Substitutions in a minibinder against 4a-hydroxytetrahydrobiopterin dehydratase

The target is 4a-hydroxytetrahydrobiopterin dehydratase from Candidatus Kaiserbacteria.

Target sequence: MKNDWIEVDNTLQKTFALSDFKEALAFTNMVGEIAERLQHHPDICIKDFNKVSIATSTHEEGNIITTKDRDLVDAIDNLNIS

Starting binder sequence: DERRRVERWLRRARRRLGREASPEEIEEIARTPEGRKFLRYARLALRAQTFGEARATVTFMQEVFPDLWRRFIAD

Computed backbone of the complex, before any changes:
């Protein structure tokens, strides 16, 4: 797991800042494809037109952080957006 | 169709990054932060583990780097 992810209420969370709304949407689609490959889906929210907030936990384990969340975070960090 | 178009673009990117583009052309693109970012995403698209990830990366590149995309990848 790379830096800038924080643990809040048994979720891993990070906000990415893109240049504009179009880039935020494109980044969201890239995250979506990773989530589909891993079959583990985060909450994704676009805020303030260019911010993408991602939060992940494992609901089937009682809303805790598992290796599924850590694998997802690592794959997203490998995109090297910010 | 879309799949064939994306696959054609990926093959072209592979050729350009692998052996076709001169070192001088790559250095010129890499002189700017935008160009370095473009090259990084091109390499990510080529290393994507699924077609969907590659397509999403290509779409991102087309939207974020339209001039570099046209010059370096598009036919």
């Amino acid at each position: 797991m790379k830096n800038d992810w924080i643990e809040v209420d048994n979720t891993l969370q990070k906000t990415f800042a893109l240049s504009d709304f179009k880039e935020a949407l494109a980044f969201t689609n890239m995250v979506g494809e990773i989530a589909e490959r891993l079959q583990h889906h985060p909450d994704i929210c676009i805020k303030d037109f260019n911010k993408v907030s991602i939060a992940t936990s494992t609901h089937e384990e009682g809303n805790i952080i598992t290796t599924k969340d850590r694998d997802l975070v690592d794959a997203i960090d490998n995109l090297n957006i910010s | 169709d879309e799949r064939r178009r994306v696959e054609r673009w990926l093959r072209r990117a592979r050729r350009r990054l692998g052996r076709e583009a001169s070192p001088e052309e790559i250095e010129e693109i890499a002189r700017t932060p935008e160009g370095r970012k473009f090259l990084r995403y091109a390499r990510l698209a080529l290393r994507a583990q699924t077609f969907g990830e590659a397509r999403a990366t290509v779409t991102f590149m087309q939207e974020v780097f339209p001039d570099l995309w046209r010059r370096f990848i598009a036919d």

Every structure and effect described here was predicted by computation rather than measured.

1. Gln49His/Ala56Asn/Glu63Asp altered a loop residue lying against target Arg37 and two helix 4 residues touching target Met30 and Lys22, respectively. Predicted affinity declined sharply from the starting design, which remained the current lead. No reliable complex emerged, perhaps because polar asparagine suited the nonpolar methionine poorly.

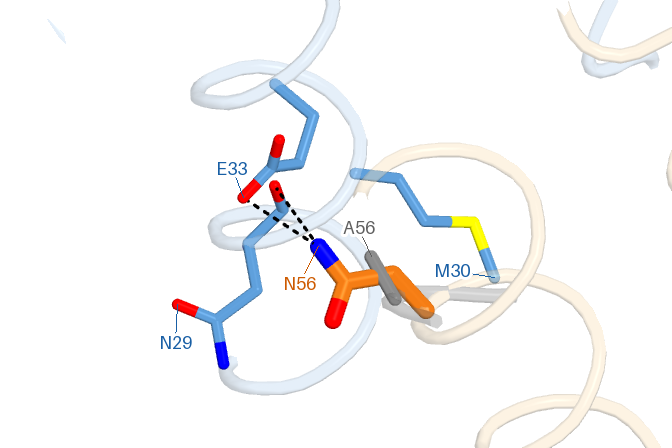
Ala56Asn near target Asn29, Met30 and Glu33, with the old side chain gray, the new one orange and target residues blue. In every panel, a dashed line is a polar contact in that particular model; the text goes by what most predictions agree on, which may be fewer bonds.

2. In Arg40Leu/Leu44Lys/Glu53Asp/Glu63Ser, the replaced helix 3 residues had met the target's C-terminal end: Arg40 hydrogen-bonded to the backbone of Leu79 and Asn80, and Leu44 rested on Leu79. In helix 4, Glu53 had lain against target Glu33 and Ile34 and formed a salt bridge with Arg37, while Glu63 touched Lys22. Modelled binding was much weaker, with no dependable pose. Leucine cannot make arginine's side-chain hydrogen bonds, and the shorter aspartate may have fallen short of target Arg37.

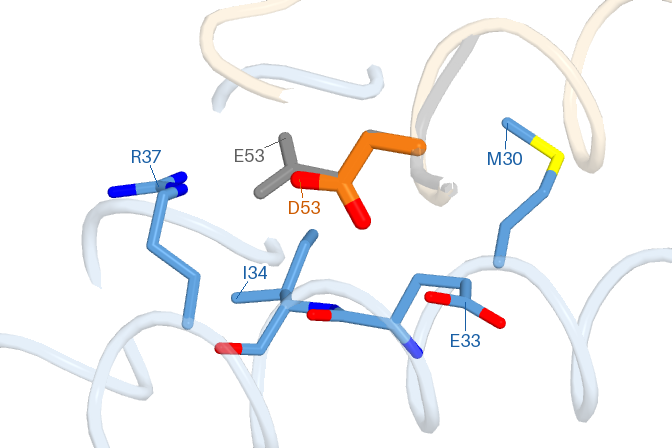
Glu53Asp overlaid on the earlier pose, near target Glu33, Ile34 and Arg37.

3. Glu53Asp/Phe60Leu/Val64Thr changed three helix 4 residues: the partner of target Arg37, a ring lying on target Ala26 and Met30, and a valine touching target Glu23. This mutant was a heavy loser in predicted binding and could not be placed with confidence. It shared Glu53Asp with the previous mutant, casting suspicion on that substitution without isolating it.

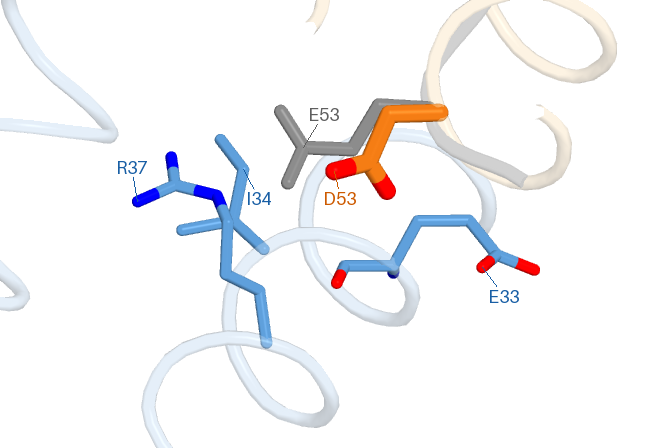
Glu53Asp overlaid on the earlier pose, beside target Glu33, Ile34 and Arg37.

4. Arg40Phe/Gln49Arg/Phe60Met replaced the hydrogen-bond donor to the target's C-terminal backbone, the glutamine beside target Arg37 and the ring over target Ala26 and Met30. Judged against the current lead, its computed hold was far looser, and its position uncertain. Repulsion between the new Arg49 and target Arg37 may have contributed, as may the removal of a donor at position 40.

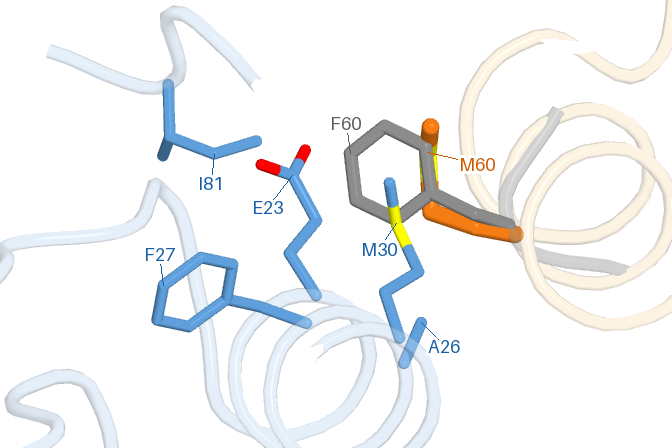
Phe60Met overlaid on the earlier pose, near target Ala26, Phe27 and Met30.

5. Leu44Ala/Thr57Ala shortened a helix 3 residue resting on target Leu79 and a helix 4 residue grazing target Met30. The pair improved the predicted grip, and this mutant became the current lead. Both alanines made only faint contact, but binder Lys37 gained a hydrogen bond to target Ser19 and a salt bridge with Glu23. Binder Arg40, Phe60 and Val64 each gave up some packing. The smaller side chains may have let the helices settle into a more favorable position.

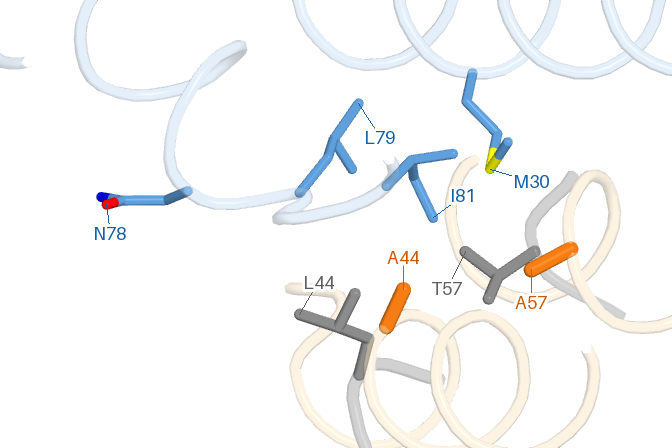
Leu44Ala/Thr57Ala with target Met30, Leu79 and Ile81.

6. Arg19Pro/Glu63Ile/Val64Leu changed a loop residue outside the interface and two helix 4 residues near target Lys22, which Glu63 now held in a salt bridge and Val64 only brushed. Introducing them increased predicted affinity, and they were kept. Ile63 scarcely reached target Lys22, but Leu64 lay against both Lys22 and Glu23, and binder Phe60 shifted from target Glu23 toward Leu25 and Asn29. The added packing perhaps outweighed the loss of the salt bridge and of backbone hydrogen bonds made by binder Arg40 and Arg47.

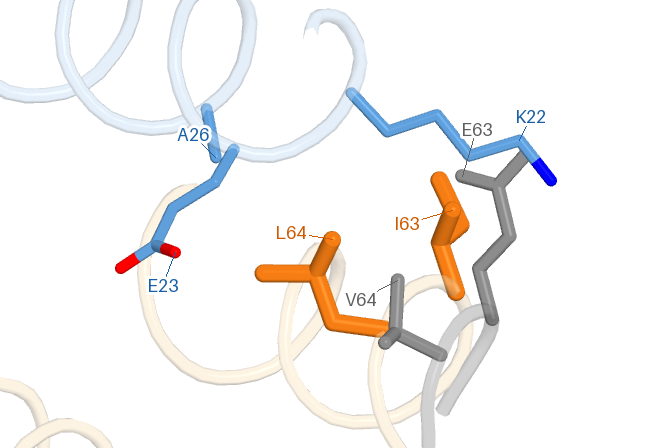
Val64Leu and Glu63Ile with target Lys22, Glu23 and Ala26.

7. Arg4Glu/Ile26Leu/Arg40Lys combined substitutions in helices 1 and 2, away from the target, with one at an arginine now only skimming target Asn80, Ile81 and Ser82. Predicted affinity improved, making this the current lead. Lys40 settled against target Ile81 and binder Tyr41 reached target Ala26, although binder Arg55 lost its salt bridge to target Glu33. Lysine's slimmer tip may have fitted better while preserving the charge, but the distant substitutions could also have helped.

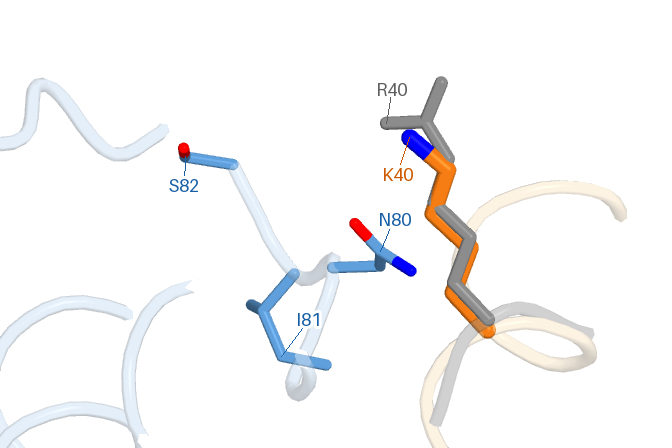
Arg40Lys with target Asn80, Ile81 and Ser82.

8. Ala57Leu/Leu64Asp enlarged the alanine close to target Met30 and put a charge in place of the leucine covering target Lys22 and Glu23. Computed binding was far weaker than that of the current lead, and no trustworthy arrangement was found. Aspartate would offer less nonpolar surface and might repel target Glu23, while Leu57 may have been too bulky.

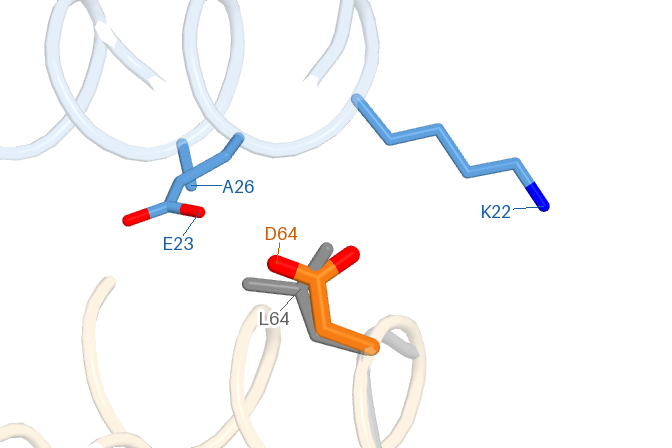
Leu64Asp overlaid on the earlier pose, near target Lys22, Glu23 and Ala26.

9. Lys40Val/Glu53Tyr/Phe60Met/Ile63Gln replaced the lysine on target Ile81, the glutamate paired with target Arg37, the ring on target Leu25, Ala26 and Asn29, and the isoleucine near target Lys22. The combination lost badly in predicted binding and yielded no convincing pose. Tyrosine cannot form a salt bridge, which offered one plausible cause among several.

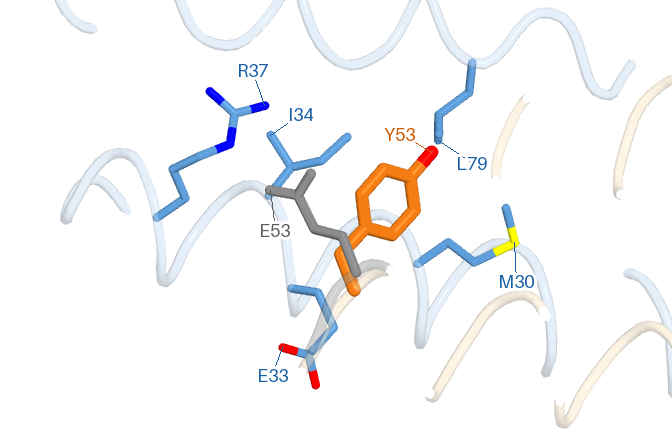
Glu53Tyr overlaid on the earlier pose, near target Glu33, Ile34 and Arg37.

10. Glu53Asp/Ala57Gln/Phe60Asn altered successive turns of helix 4, facing target Arg37, Met30 and the patch around Ala26. The modelled hold was much looser than the current lead's, with no well-defined complex. Besides shortening the acid again, this mutant brought two polar amides toward a largely nonpolar surface, where they may have lacked hydrogen-bond partners.

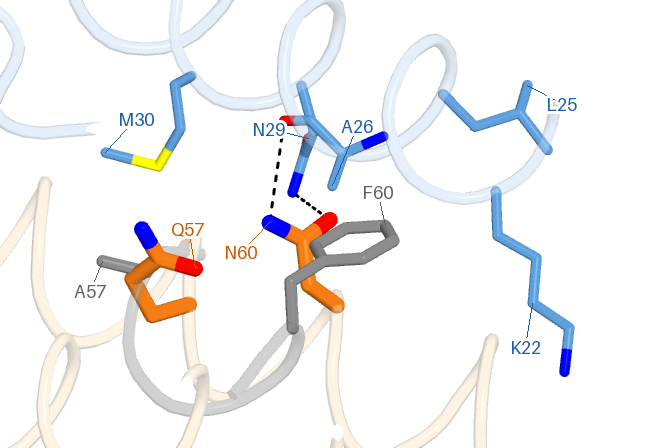
Phe60Asn and Ala57Gln with target Leu25, Ala26, Asn29 and Met30.

11. Thr50Gln/Gly52Phe/Glu53Tyr changed the loop threonine against target Arg37, the glycine just touching target Glu33, and the salt-bridging glutamate. Grafting these onto the current lead greatly loosened its predicted grip and left the pose unresolved. Two new aromatic rings may have crowded the target helix, and the charge pairing with its Arg37 was no longer possible.

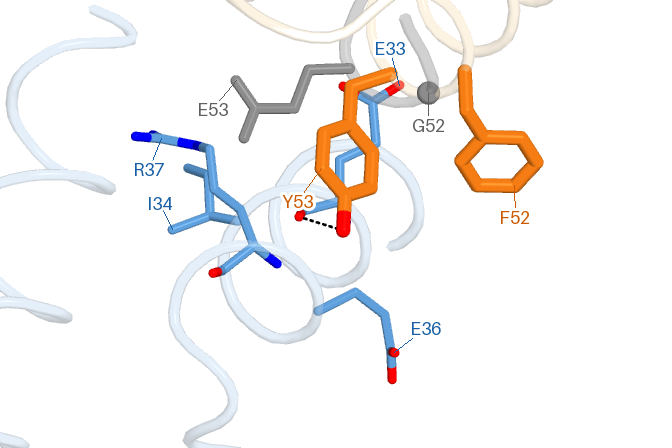
Glu53Tyr and Gly52Phe with target Glu33, Ile34, Glu36 and Arg37.

12. Gln49Asp/Phe60Ser/Leu64Asn replaced the glutamine on target Arg37 and two hydrophobic residues spanning the target helix from Lys22 to Asn29. Introducing them decreased predicted affinity, so they were dropped. Asp49 gained a salt bridge with target Arg37, but Ser60 and Asn64 only grazed the surface, and binder Tyr41 left target Ala26. The extra charge pair apparently did not compensate for making both hydrophobic positions polar.

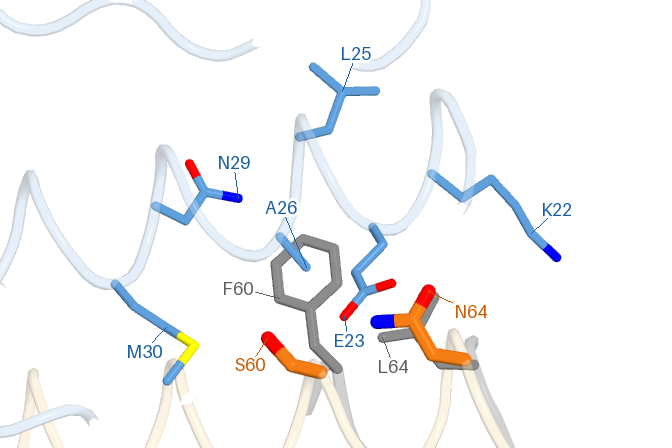
Phe60Ser and Leu64Asn with target Lys22, Glu23, Ala26 and Met30.

13. Lys40Arg/Gln49Leu/Ala57Ile restored the original residue beside target Ile81 and placed larger or more hydrophobic side chains at the positions touching target Arg37 and Met30. Predicted affinity fell steeply. Leu49 maintained contact with target Arg37, whereas Arg40 made little with Ile81. Ile57 pressed on target Met30, but binder Ala56 lost that contact and Tyr41 lost target Ala26. Since earlier leads had tolerated Arg40, a reasonable suspect was the branched isoleucine propping the helices apart.

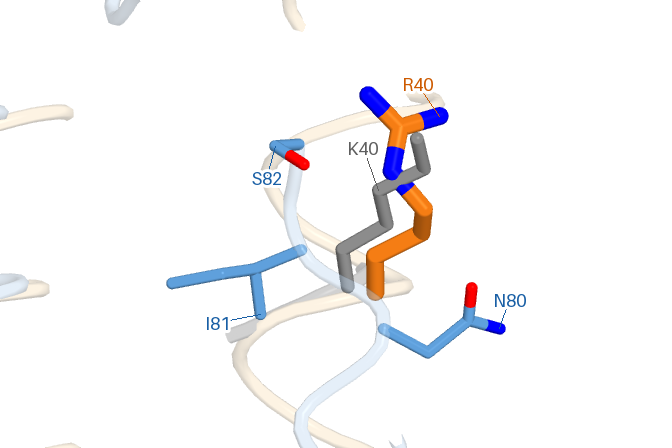
Lys40Arg beside target Asn80, Ile81 and Ser82.

14. Lys37Leu/Arg47Gln/Glu53Gln/Ala57Asp neutralized the binder's partners for target Glu23 and Arg37 and a helix 3 arginine brushing target Asn78 and Asn80, while adding a charge near target Met30. Modelled binding was far weaker, and no pose was credible. Removing salt bridges at both ends of the target helix and placing an acid by its methionine could each have been costly.

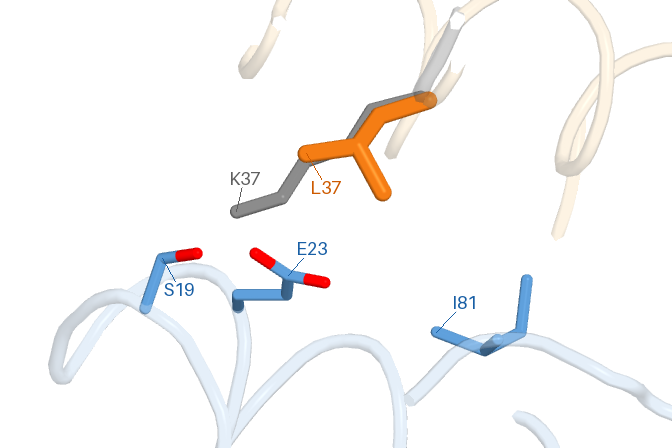
Lys37Leu overlaid on the earlier pose, near target Ser19, Glu23 and Ile81.

15. Tyr41Leu/Thr50Lys replaced the threonine beside target Arg37 and a helix 3 tyrosine that hydrogen-bonded to target Glu23 while contacting Ala26, Met30 and Ile81. The pair was a heavy loser in predicted binding and gave no reliable complex. Leucine lacks the hydroxyl and probably the reach to span those residues, and Lys50 may have repelled target Arg37.

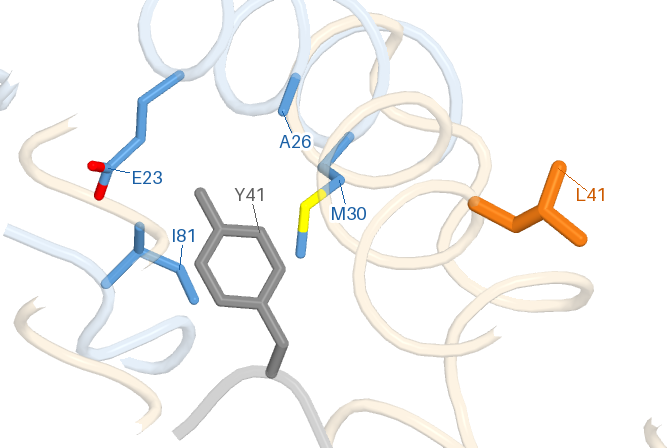
Tyr41Leu overlaid on the earlier pose, near target Glu23, Ala26, Met30 and Ile81.

16. Arg31Ala/Phe60Ala/Asp75Gln changed two residues without steady target contact, in helix 2 and at the C-terminus, and removed the ring lying on target Leu25, Ala26 and Asn29. The computed hold was firmer, and this mutant became the current lead. Ala60 lightly touched target Ala26 and Met30, binder Arg55 regained its salt bridge with target Glu33, and Tyr41 lost target Ala26. The contacts did not fully explain the gain, but the ring was evidently dispensable here. Its replacement was therefore unlikely to be the sole cause of earlier losses.

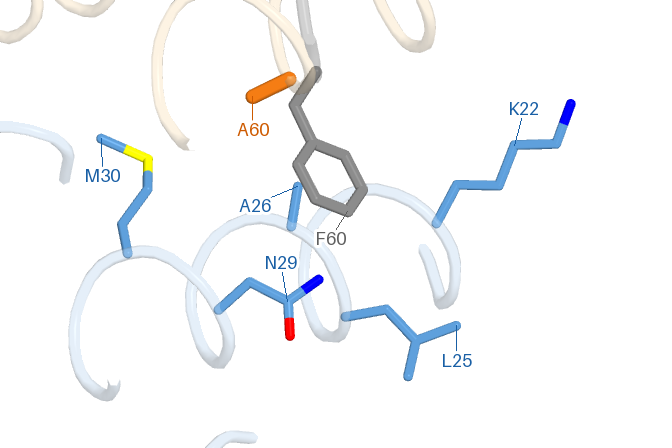
Phe60Ala with target Leu25, Ala26, Asn29 and Met30.

17. Trp9Tyr/Glu20Asp/Met61Leu/Trp69Phe made conservative substitutions in helix 1, a loop, helix 4 and helix 5, none in steady contact with the target. They improved the predicted grip and were carried forward. The new residues also stayed off the interface, but binder Lys40 and Arg47 gained hydrogen bonds to the backbone of target Ser82 and Leu79, respectively. Binder Leu64 reached target Ala26, while the Arg55 salt bridge disappeared again. Repacking within the binder may have adjusted how its helices met the target.

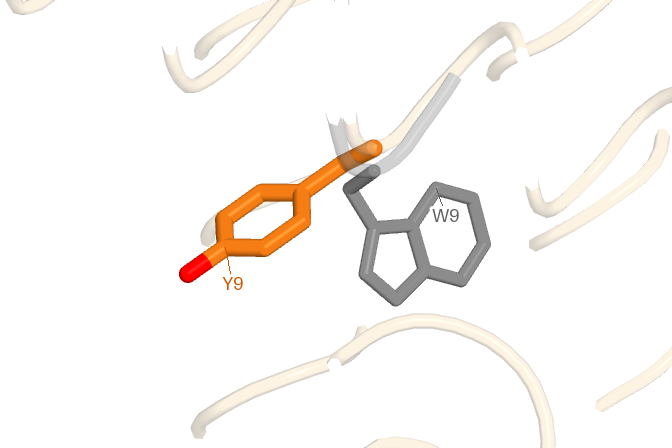
Trp9Tyr, with no target residue close enough to be drawn.

18. Lys37Glu/Arg47Ala/Glu53Asp reversed the charge facing target Glu23, removed the arginine bonded to the backbone of target Asn78 and Leu79, and shortened the partner of target Arg37. Introducing them greatly decreased predicted affinity, leaving no dependable pose. Glu37 would be expected to repel target Glu23, though all three substitutions threatened polar anchors.

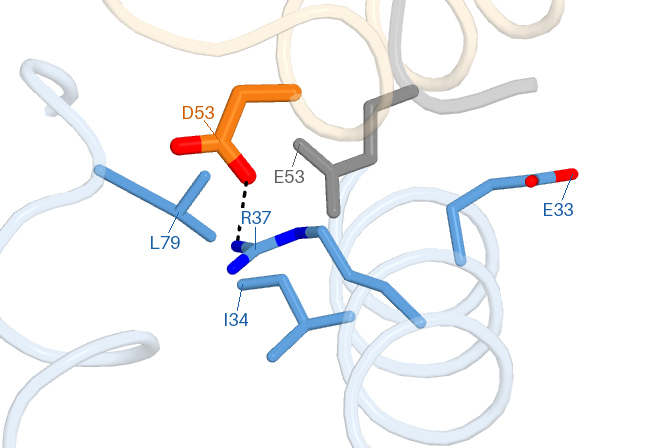
Glu53Asp with target Glu33, Ile34, Arg37 and Leu79.

The best design overall was mutant 17, which accumulated the substitutions of mutants 5, 6, 7 and 16. Its interface was modelled confidently, and its predicted binding was far stronger than that of the starting design.

Final binder sequence: DERERVERYLRRARRRLGPDASPEELEEIAATPEGRKFLKYARAALRAQTFGEARAAVTALQILFPDLFRRFIAQ

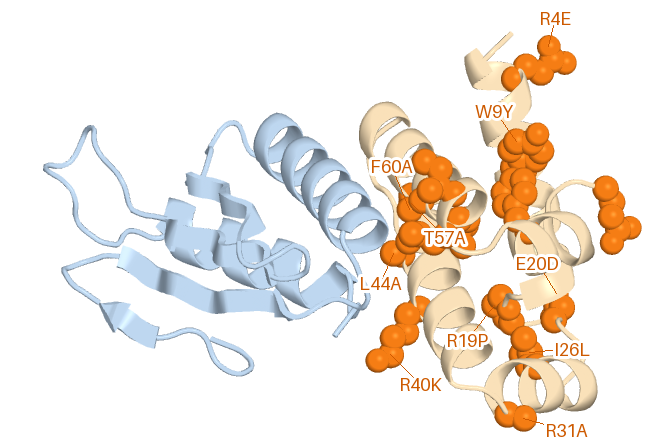
The final complex, with the target pale blue, the binder pale orange and side chains that differ from the start as orange spheres.

The predictions favored a binder anchored by complementary charges at both ends of the target helix, with Lys37 meeting target Glu23 and Ser19, and Glu53 meeting target Arg37, supported by Gln49 and Thr50. Between them, binder Tyr41 supplied a hydroxyl for target Glu23 and a ring for Met30 and Ile81. Long, basic side chains at binder positions 40 and 47 suited the target's C-terminal backbone, and a hydrophobic Leu64 covered target Lys22, Glu23 and Ala26. Near target Met30 and Leu79, small side chains were favored, with alanine at binder positions 44, 56, 57 and 60.

The predictions argued against shortening or neutralizing binder Glu53, removing the positive charge at 37, replacing Tyr41, adding bulk at 57, making 64 polar, or placing positive charges at 49 and 50 beside target Arg37. Because substitutions were always tested in groups, each of these preferences remains an inference.